Our target is the putative flagellar protein lafD from Yersinia.

Target sequence: MSGLALIEQLNSDLSDVAEQRNWDRMPMINSHIDKLVAFLRQQYSVPPAVEQAMQQLQSRYQLVYQEALLHQMQLKESIAQLRQDQPGVAAYAAMAISAYQDMAQEEGRR

The starting binder, a nanobody numbered straight along the chain shown: EVQLVESGGGLVQPGGSLRLSCAASGFTISRYSMAWFRQAPGKEREFVAESKNVDTTEYGASVVGRFTMSRDDSKNTVYLQMNSLRAEDTAVYYCAAAPSGDIFTYDRYWGQGTLVTVSS

Everything I describe, structures and effects alike, is what a structure prediction model expects, not something measured, and real binding may differ.

The first mutant carries two CDR3 swaps, F104→L and R108→K. In the starting design, our reference, the binder's F104 sits among the target's I33, M54, L57, Q58 and Y61, while R108 lies along the target's R41 and hydrogen-bonds to its backbone. For this pair, predicted binding to the target is much lower, and the reference stays. The model no longer places the binder with confidence, so there are no new contacts to read. Leucine is greasy but has no aromatic ring, which may matter in that pocket; lysine at least keeps the positive charge.

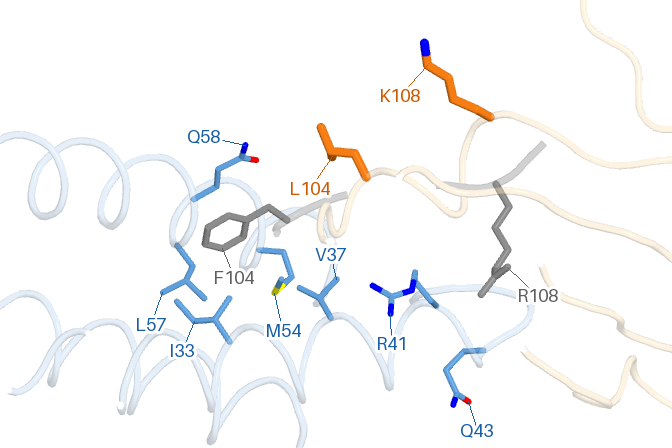
F104→L and R108→K laid onto the earlier pose, with the old side chains in gray, the new ones in orange and target residues including I33, R41, M54 and L57 in blue. These views use one predicted model apiece and draw its polar contacts as dashes; the text counts only contacts that most of the models share.

Next, Y106→R with R108→F, again in CDR3. The binder's Y106 rests against the target's L40, R41, V46 and M54, and R108 has the R41 contacts we just met. Carrying both swaps, the binder is expected to attach far less firmly, so we keep the reference. Again the model offers no placement worth trusting. My guess is that an arginine at 106 brings positive charge towards the target's own R41, in a patch that is otherwise mostly greasy.

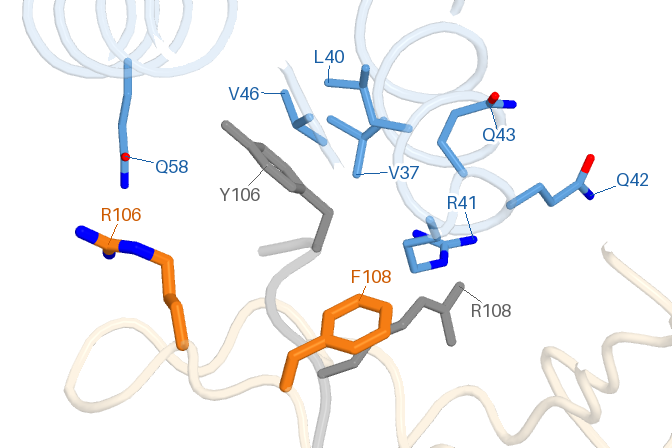
Y106→R and R108→F laid onto the earlier pose, near the target's L40, R41, Q43 and V46.

Now F104→I with Y106→P. These are two aromatic residues of CDR3: F104 in the pocket around the target's I33, L57 and Y61, and Y106 over L40, R41, V46 and M54. The F104→I, Y106→P mutant shows strongly reduced binding in the prediction, and the reference is unchanged. The binder's position becomes uncertain. Both replacements are nonpolar, but neither has a ring, so lost aromatic surface is a reasonable suspect.

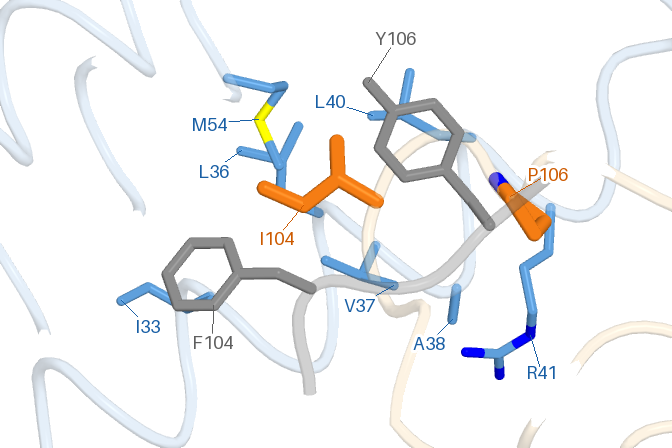
F104→I and Y106→P laid onto the earlier pose, with the target's I33, L40, R41 and M54 among the residues drawn.

The next mutant looks gentle: D102→E and R108→K, both in CDR3. The binder's D102 only grazes the target's Q58; R108 holds the backbone of R41. In the model, this mutant associates with the target much less readily than the reference, which therefore stands. No reliable pose comes back. Both swaps preserve charge, so charge alone doesn't account for the drop, and the contacts don't tell us what does.

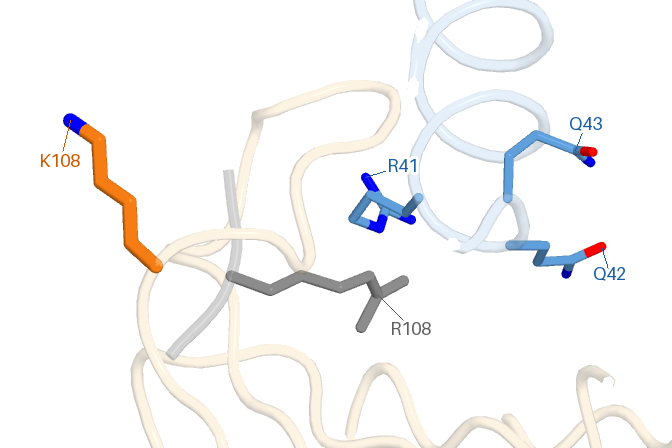
R108→K laid onto the earlier pose, beside the target's R41, Q42 and Q43.

We return to the pocket with F104→H, paired with R108→A. F104 fills the space between the target's I33, M54, L57, Q58 and Y61, and R108 reaches R41. Together the swaps appear, by prediction, to impair binding badly, and we go on with the same reference. The modelled complex loses its definition. Histidine keeps a ring, but a more polar one, which probably suits these largely greasy neighbours less well.

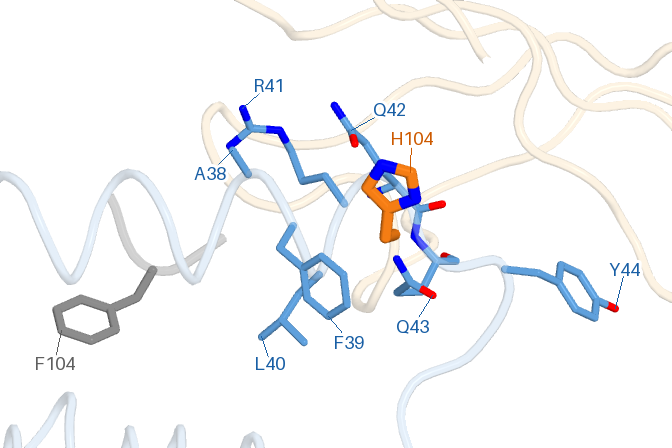
F104→H laid onto the earlier pose, with target residues from A38 to Y44 drawn.

Next comes E58→T in CDR2 with G101→S in CDR3. The binder's E58 hydrogen-bonds to the target's Q42, while G101 has no steady contact at all. For this pair, predicted binding is higher, and the mutant becomes our new reference. T58 now only brushes Q42, S101 lightly meets the target's R109 and R110, and the binder's I103 gains packing against R110. The new contacts near the target's C-terminal end may outweigh the lost hydrogen bond, though we can't separate the two swaps.

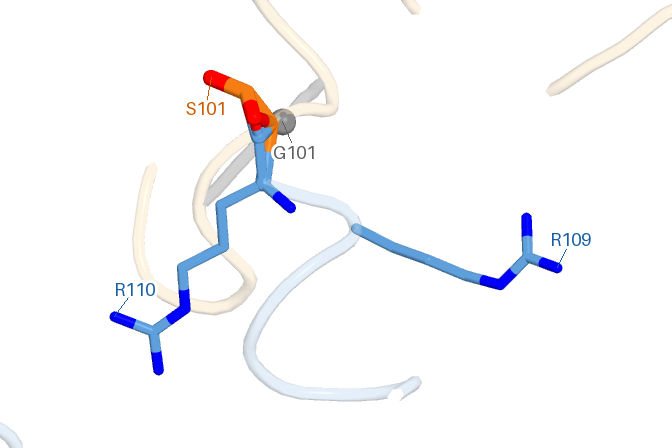
G101→S beside the target's R109 and R110.

On that new reference, we try F104→M and Y106→D. F104 now touches the target's R110 as well as its usual pocket, and Y106 has added V37 to L40, R41, V46 and M54. Carrying these swaps, the binder is predicted to attach far less firmly; the reference holds. The pose is no longer dependable. Aspartate could in principle attract R41, but it also puts a charge among V37, L40, V46 and M54, which is likely to be costly.

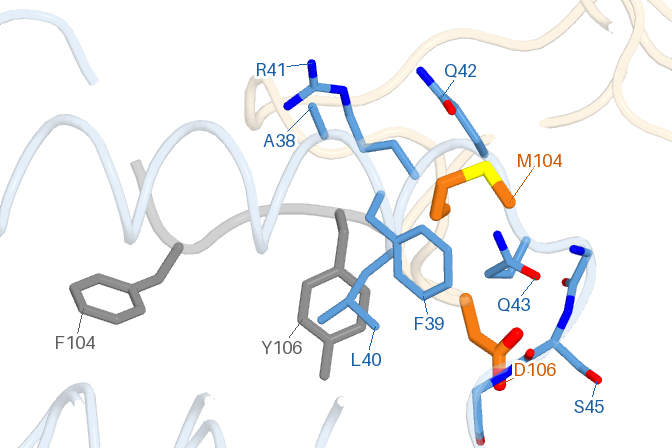
F104→M and Y106→D laid onto the earlier pose, with the target's L40, R41, Y44 and V46 among those drawn.

Now D102→E with R108→I. In this reference the binder's D102 hydrogen-bonds to the target's Q58, and R108's side chain hydrogen-bonds to the backbone of both R41 and Q43. The D102→E, R108→I mutant shows greatly reduced binding in the model, so nothing is carried forward. We get no firm placement. Isoleucine can't make the side-chain hydrogen bonds that arginine did, which may contribute, but the pair doesn't let us assign blame.

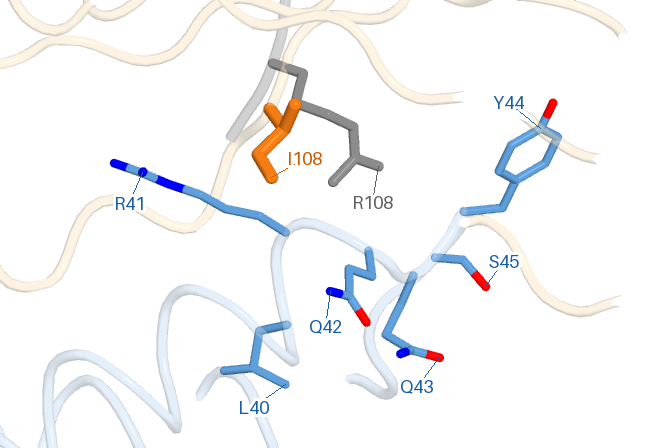
R108→I near the target's L40, R41, Q43 and Y44.

Here is D102→E again, this time with S100→V. The binder's S100 lightly touches the target's R109 and R110, and D102 still has its hydrogen bond to Q58. This mutant is predicted to associate with the target about as readily as the reference, which we keep. V100 now skims R41 and R110, and E102 gives up Q58 for a faint touch on R110. One light set of contacts replaces another, which fits a level result.

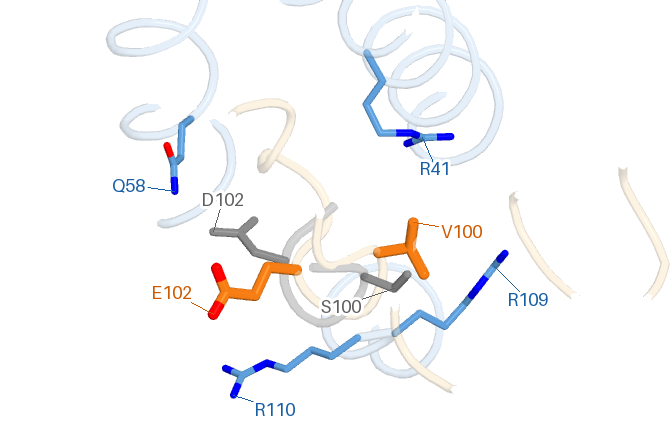
D102→E and S100→V, with the target's R41, Q58, R109 and R110.

Next, S101→A and R108→Q. S101 is the serine we gained earlier, just brushing the target's R109 and R110; R108 is bound to the backbone of R41 and Q43. The two swaps appear, in the model, to impair binding severely, and the reference remains. The interface can't be placed confidently. Glutamine loses the charge but can still hydrogen-bond, and alanine is a small change, so the contacts leave this size of effect unexplained.

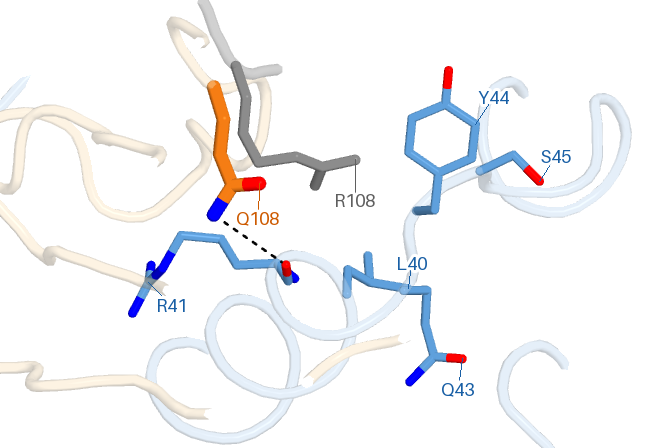
R108→Q near the target's L40, R41, Q43 and Y44.

We go back to positions 100 and 102 with S100→L and D102→N. As before, S100 grazes the target's R109 and R110, and D102 hydrogen-bonds to Q58. For this pair, predicted binding is much higher, and we have a new reference. Yet the contact list gets thinner: L100 only skims R41, N102 only skims Q58, and I103 loses its packing on R110. The contacts don't explain the gain, and I'd rather say so than invent a reason.

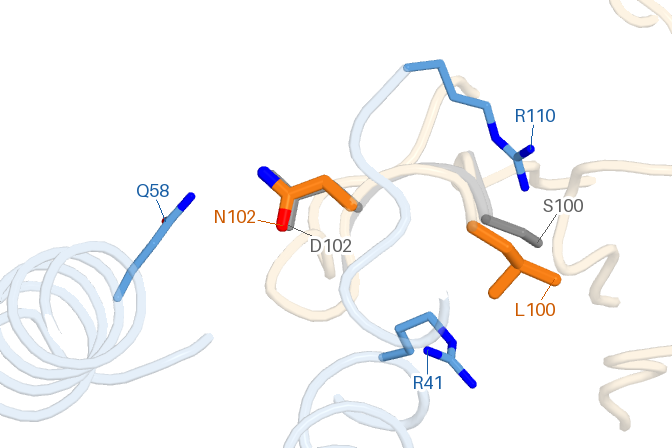
D102→N and S100→L, with the target's R41, Q58 and R110.

From there, I103→T with F104→V. The binder's I103 packs against the target's I33 and Y61, next door to F104 in its pocket of I33, M54, L57, Q58 and Y61. Carrying both, the binder is expected to attach far less firmly, so the reference is kept. No trustworthy pose emerges. Both new side chains are smaller, and threonine is more polar, so the likely cost is lost greasy surface.

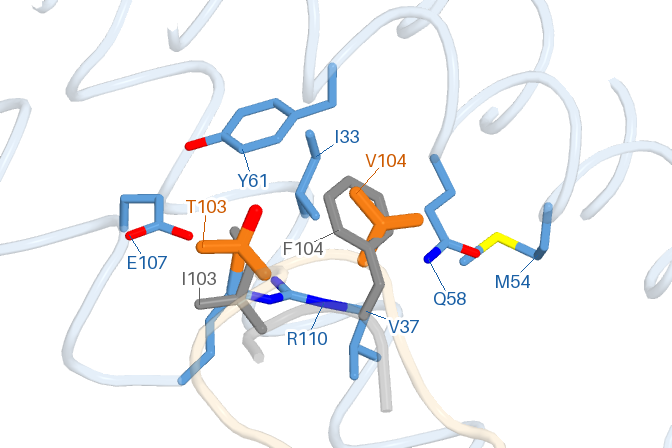
F104→V and I103→T, with the target's I33, M54, Y61 and R110 among those drawn.

Now E50→D in CDR2 with N102→Y in CDR3. The binder's E50 forms a salt bridge with the target's R41 and a hydrogen bond to Q42; N102 barely meets Q58. The E50→D, N102→Y mutant shows sharply reduced binding in the prediction, and the reference stays. This time we can see the contacts. Y102 gains hydrogen bonds to Q58 and Q62, and the backbone of T105 gains one to R41, but D50 touches nothing steadily. Aspartate has the same charge on a shorter side chain, so losing E50's grip is the likelier problem.

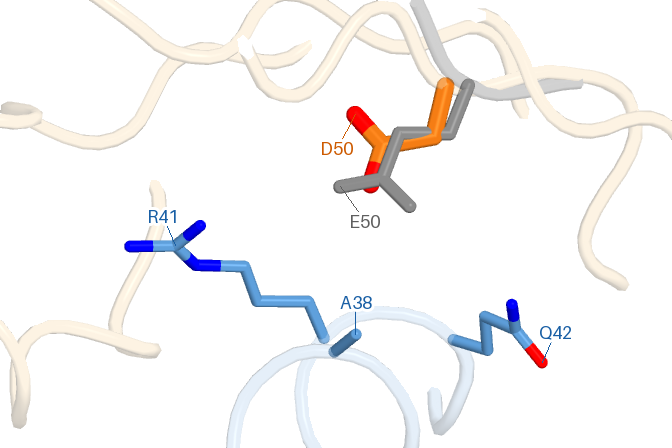
E50→D beside the target's A38, R41 and Q42.

The next mutant brings A98→V and R108→P, both in CDR3. The binder's A98 lightly touches the target's R41. R108 packs there too and hydrogen-bonds to its backbone, but also sets one positive charge near another. In the model, this mutant associates more readily than the reference, and it takes over. V98 now packs properly on R41, P108 has no steady contact, and I103 lets go of I33. Valine's larger greasy surface may help, as may relief from the like charges, but the swaps came together.

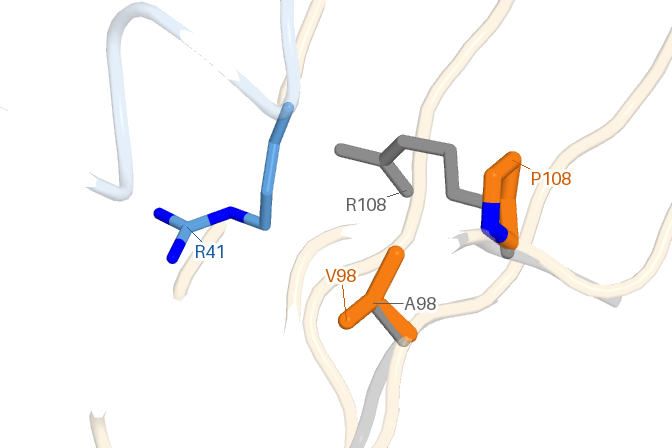
R108→P and A98→V around the target's R41.

On this reference, I103→D and F104→H. The binder's I103 now packs on the target's Y61 and R110, and F104 remains in its pocket. Together these swaps appear, by prediction, to impair binding drastically; the reference is retained. The model can't settle on a pose. Aspartate might have attracted R110, but it gives up isoleucine's greasy surface, and histidine again makes the neighbouring position more polar.

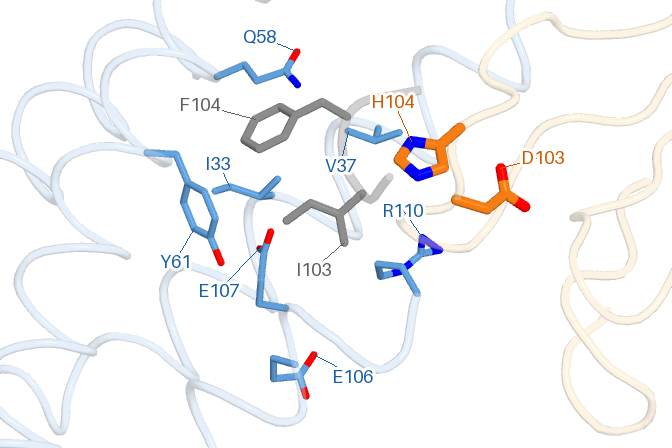
F104→H and I103→D laid onto the earlier pose, with the target's I33, Y61, E107 and R110 among those drawn.

Next, L100→Q with F104→Y. In the current reference the binder's L100 packs on the target's R110, and its backbone hydrogen-bonds there; F104 is where it has always been. For this pair, predicted binding is much lower, so neither swap is kept. The placement is lost. Tyrosine keeps the ring but adds a polar hydroxyl, and glutamine is more polar than leucine; either could sit badly against greasy neighbours.

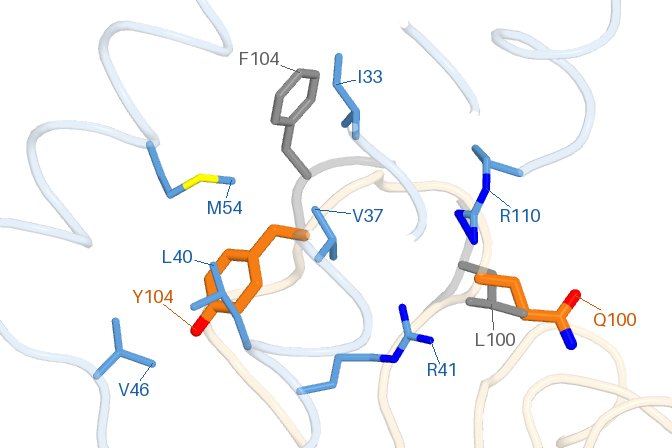
F104→Y and L100→Q laid onto the earlier pose, with the target's I33, L40, M54 and R110 among those drawn.

Then S101→L and N102→H, side by side in CDR3. The binder's S101 just touches the target's R110, and N102 brushes Q58 and R110. Carrying them, the binder is predicted to attach far less firmly, and the reference survives. There is no confident pose to inspect. Both new side chains are bulkier, which may be hard to fit where the old ones made only light contact.

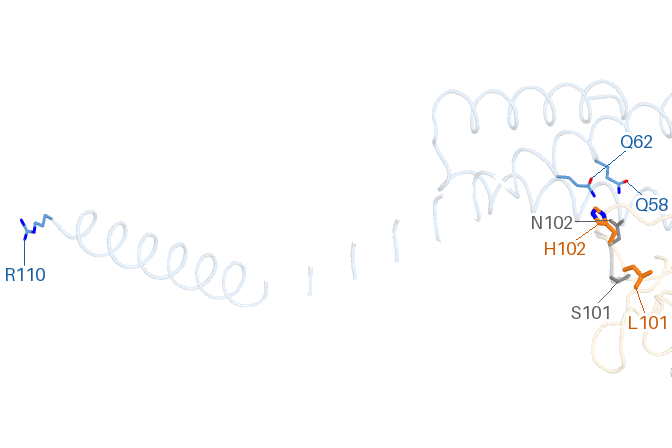
N102→H and S101→L, with the target's Q58, Q62 and R110.

That was the last mutant, so the overall best is the reference we have just kept. It carries E58→T, G101→S, S100→L, D102→N, A98→V and R108→P, and its predicted binding is far stronger than the starting design's.

The final binder: EVQLVESGGGLVQPGGSLRLSCAASGFTISRYSMAWFRQAPGKEREFVAESKNVDTTTYGASVVGRFTMSRDDSKNTVYLQMNSLRAEDTAVYYCAAVPLSNIFTYDPYWGQGTLVTVSS

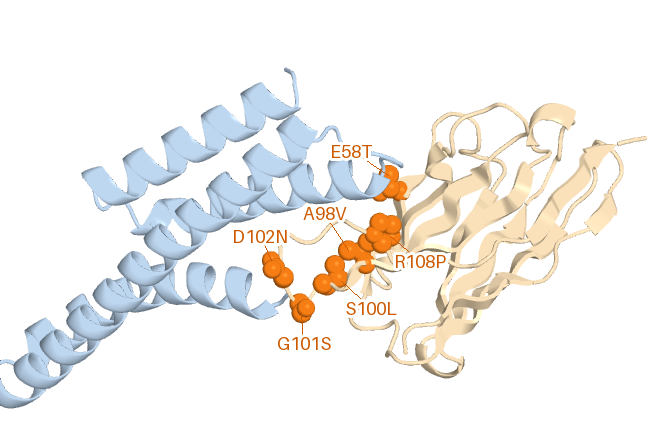
The whole final complex, with the target in pale blue, the binder in pale orange and the side chains that differ from the start as orange spheres.

So what does this target want, as far as the predictions go? Above all, they favor phenylalanine at 104, in the pocket of I33, M54, L57, Q58 and Y61. Leucine, isoleucine, methionine, valine, histidine and tyrosine all fall far behind there, though always alongside a second swap. With the same caution, keep a tyrosine at 106 against L40, R41, V46 and M54, avoiding arginine, aspartate and proline, and a greasy isoleucine at 103, where threonine and aspartate fail.

The target's R41 wants an acid that can reach it: glutamate at 50, not the shorter aspartate. Valine at 98 adds packing on the same residue. Position 108 is less clear. Proline does well with A98→V, while lysine, phenylalanine, alanine, isoleucine and glutamine all lose in other company, so don't read that as a rule about charge or hydrogen bonds.

Near the target's R110, the model favors leucine at 100 with small residues beside it, serine at 101 and asparagine at 102; bulkier choices at those two do poorly in their pairings. Finally, the framework residues F37, R45, F47 and W110 cover the target's Q42, Q43 and Y44 throughout. Nobody has tested them here, so leaving them alone is simply the cautious choice.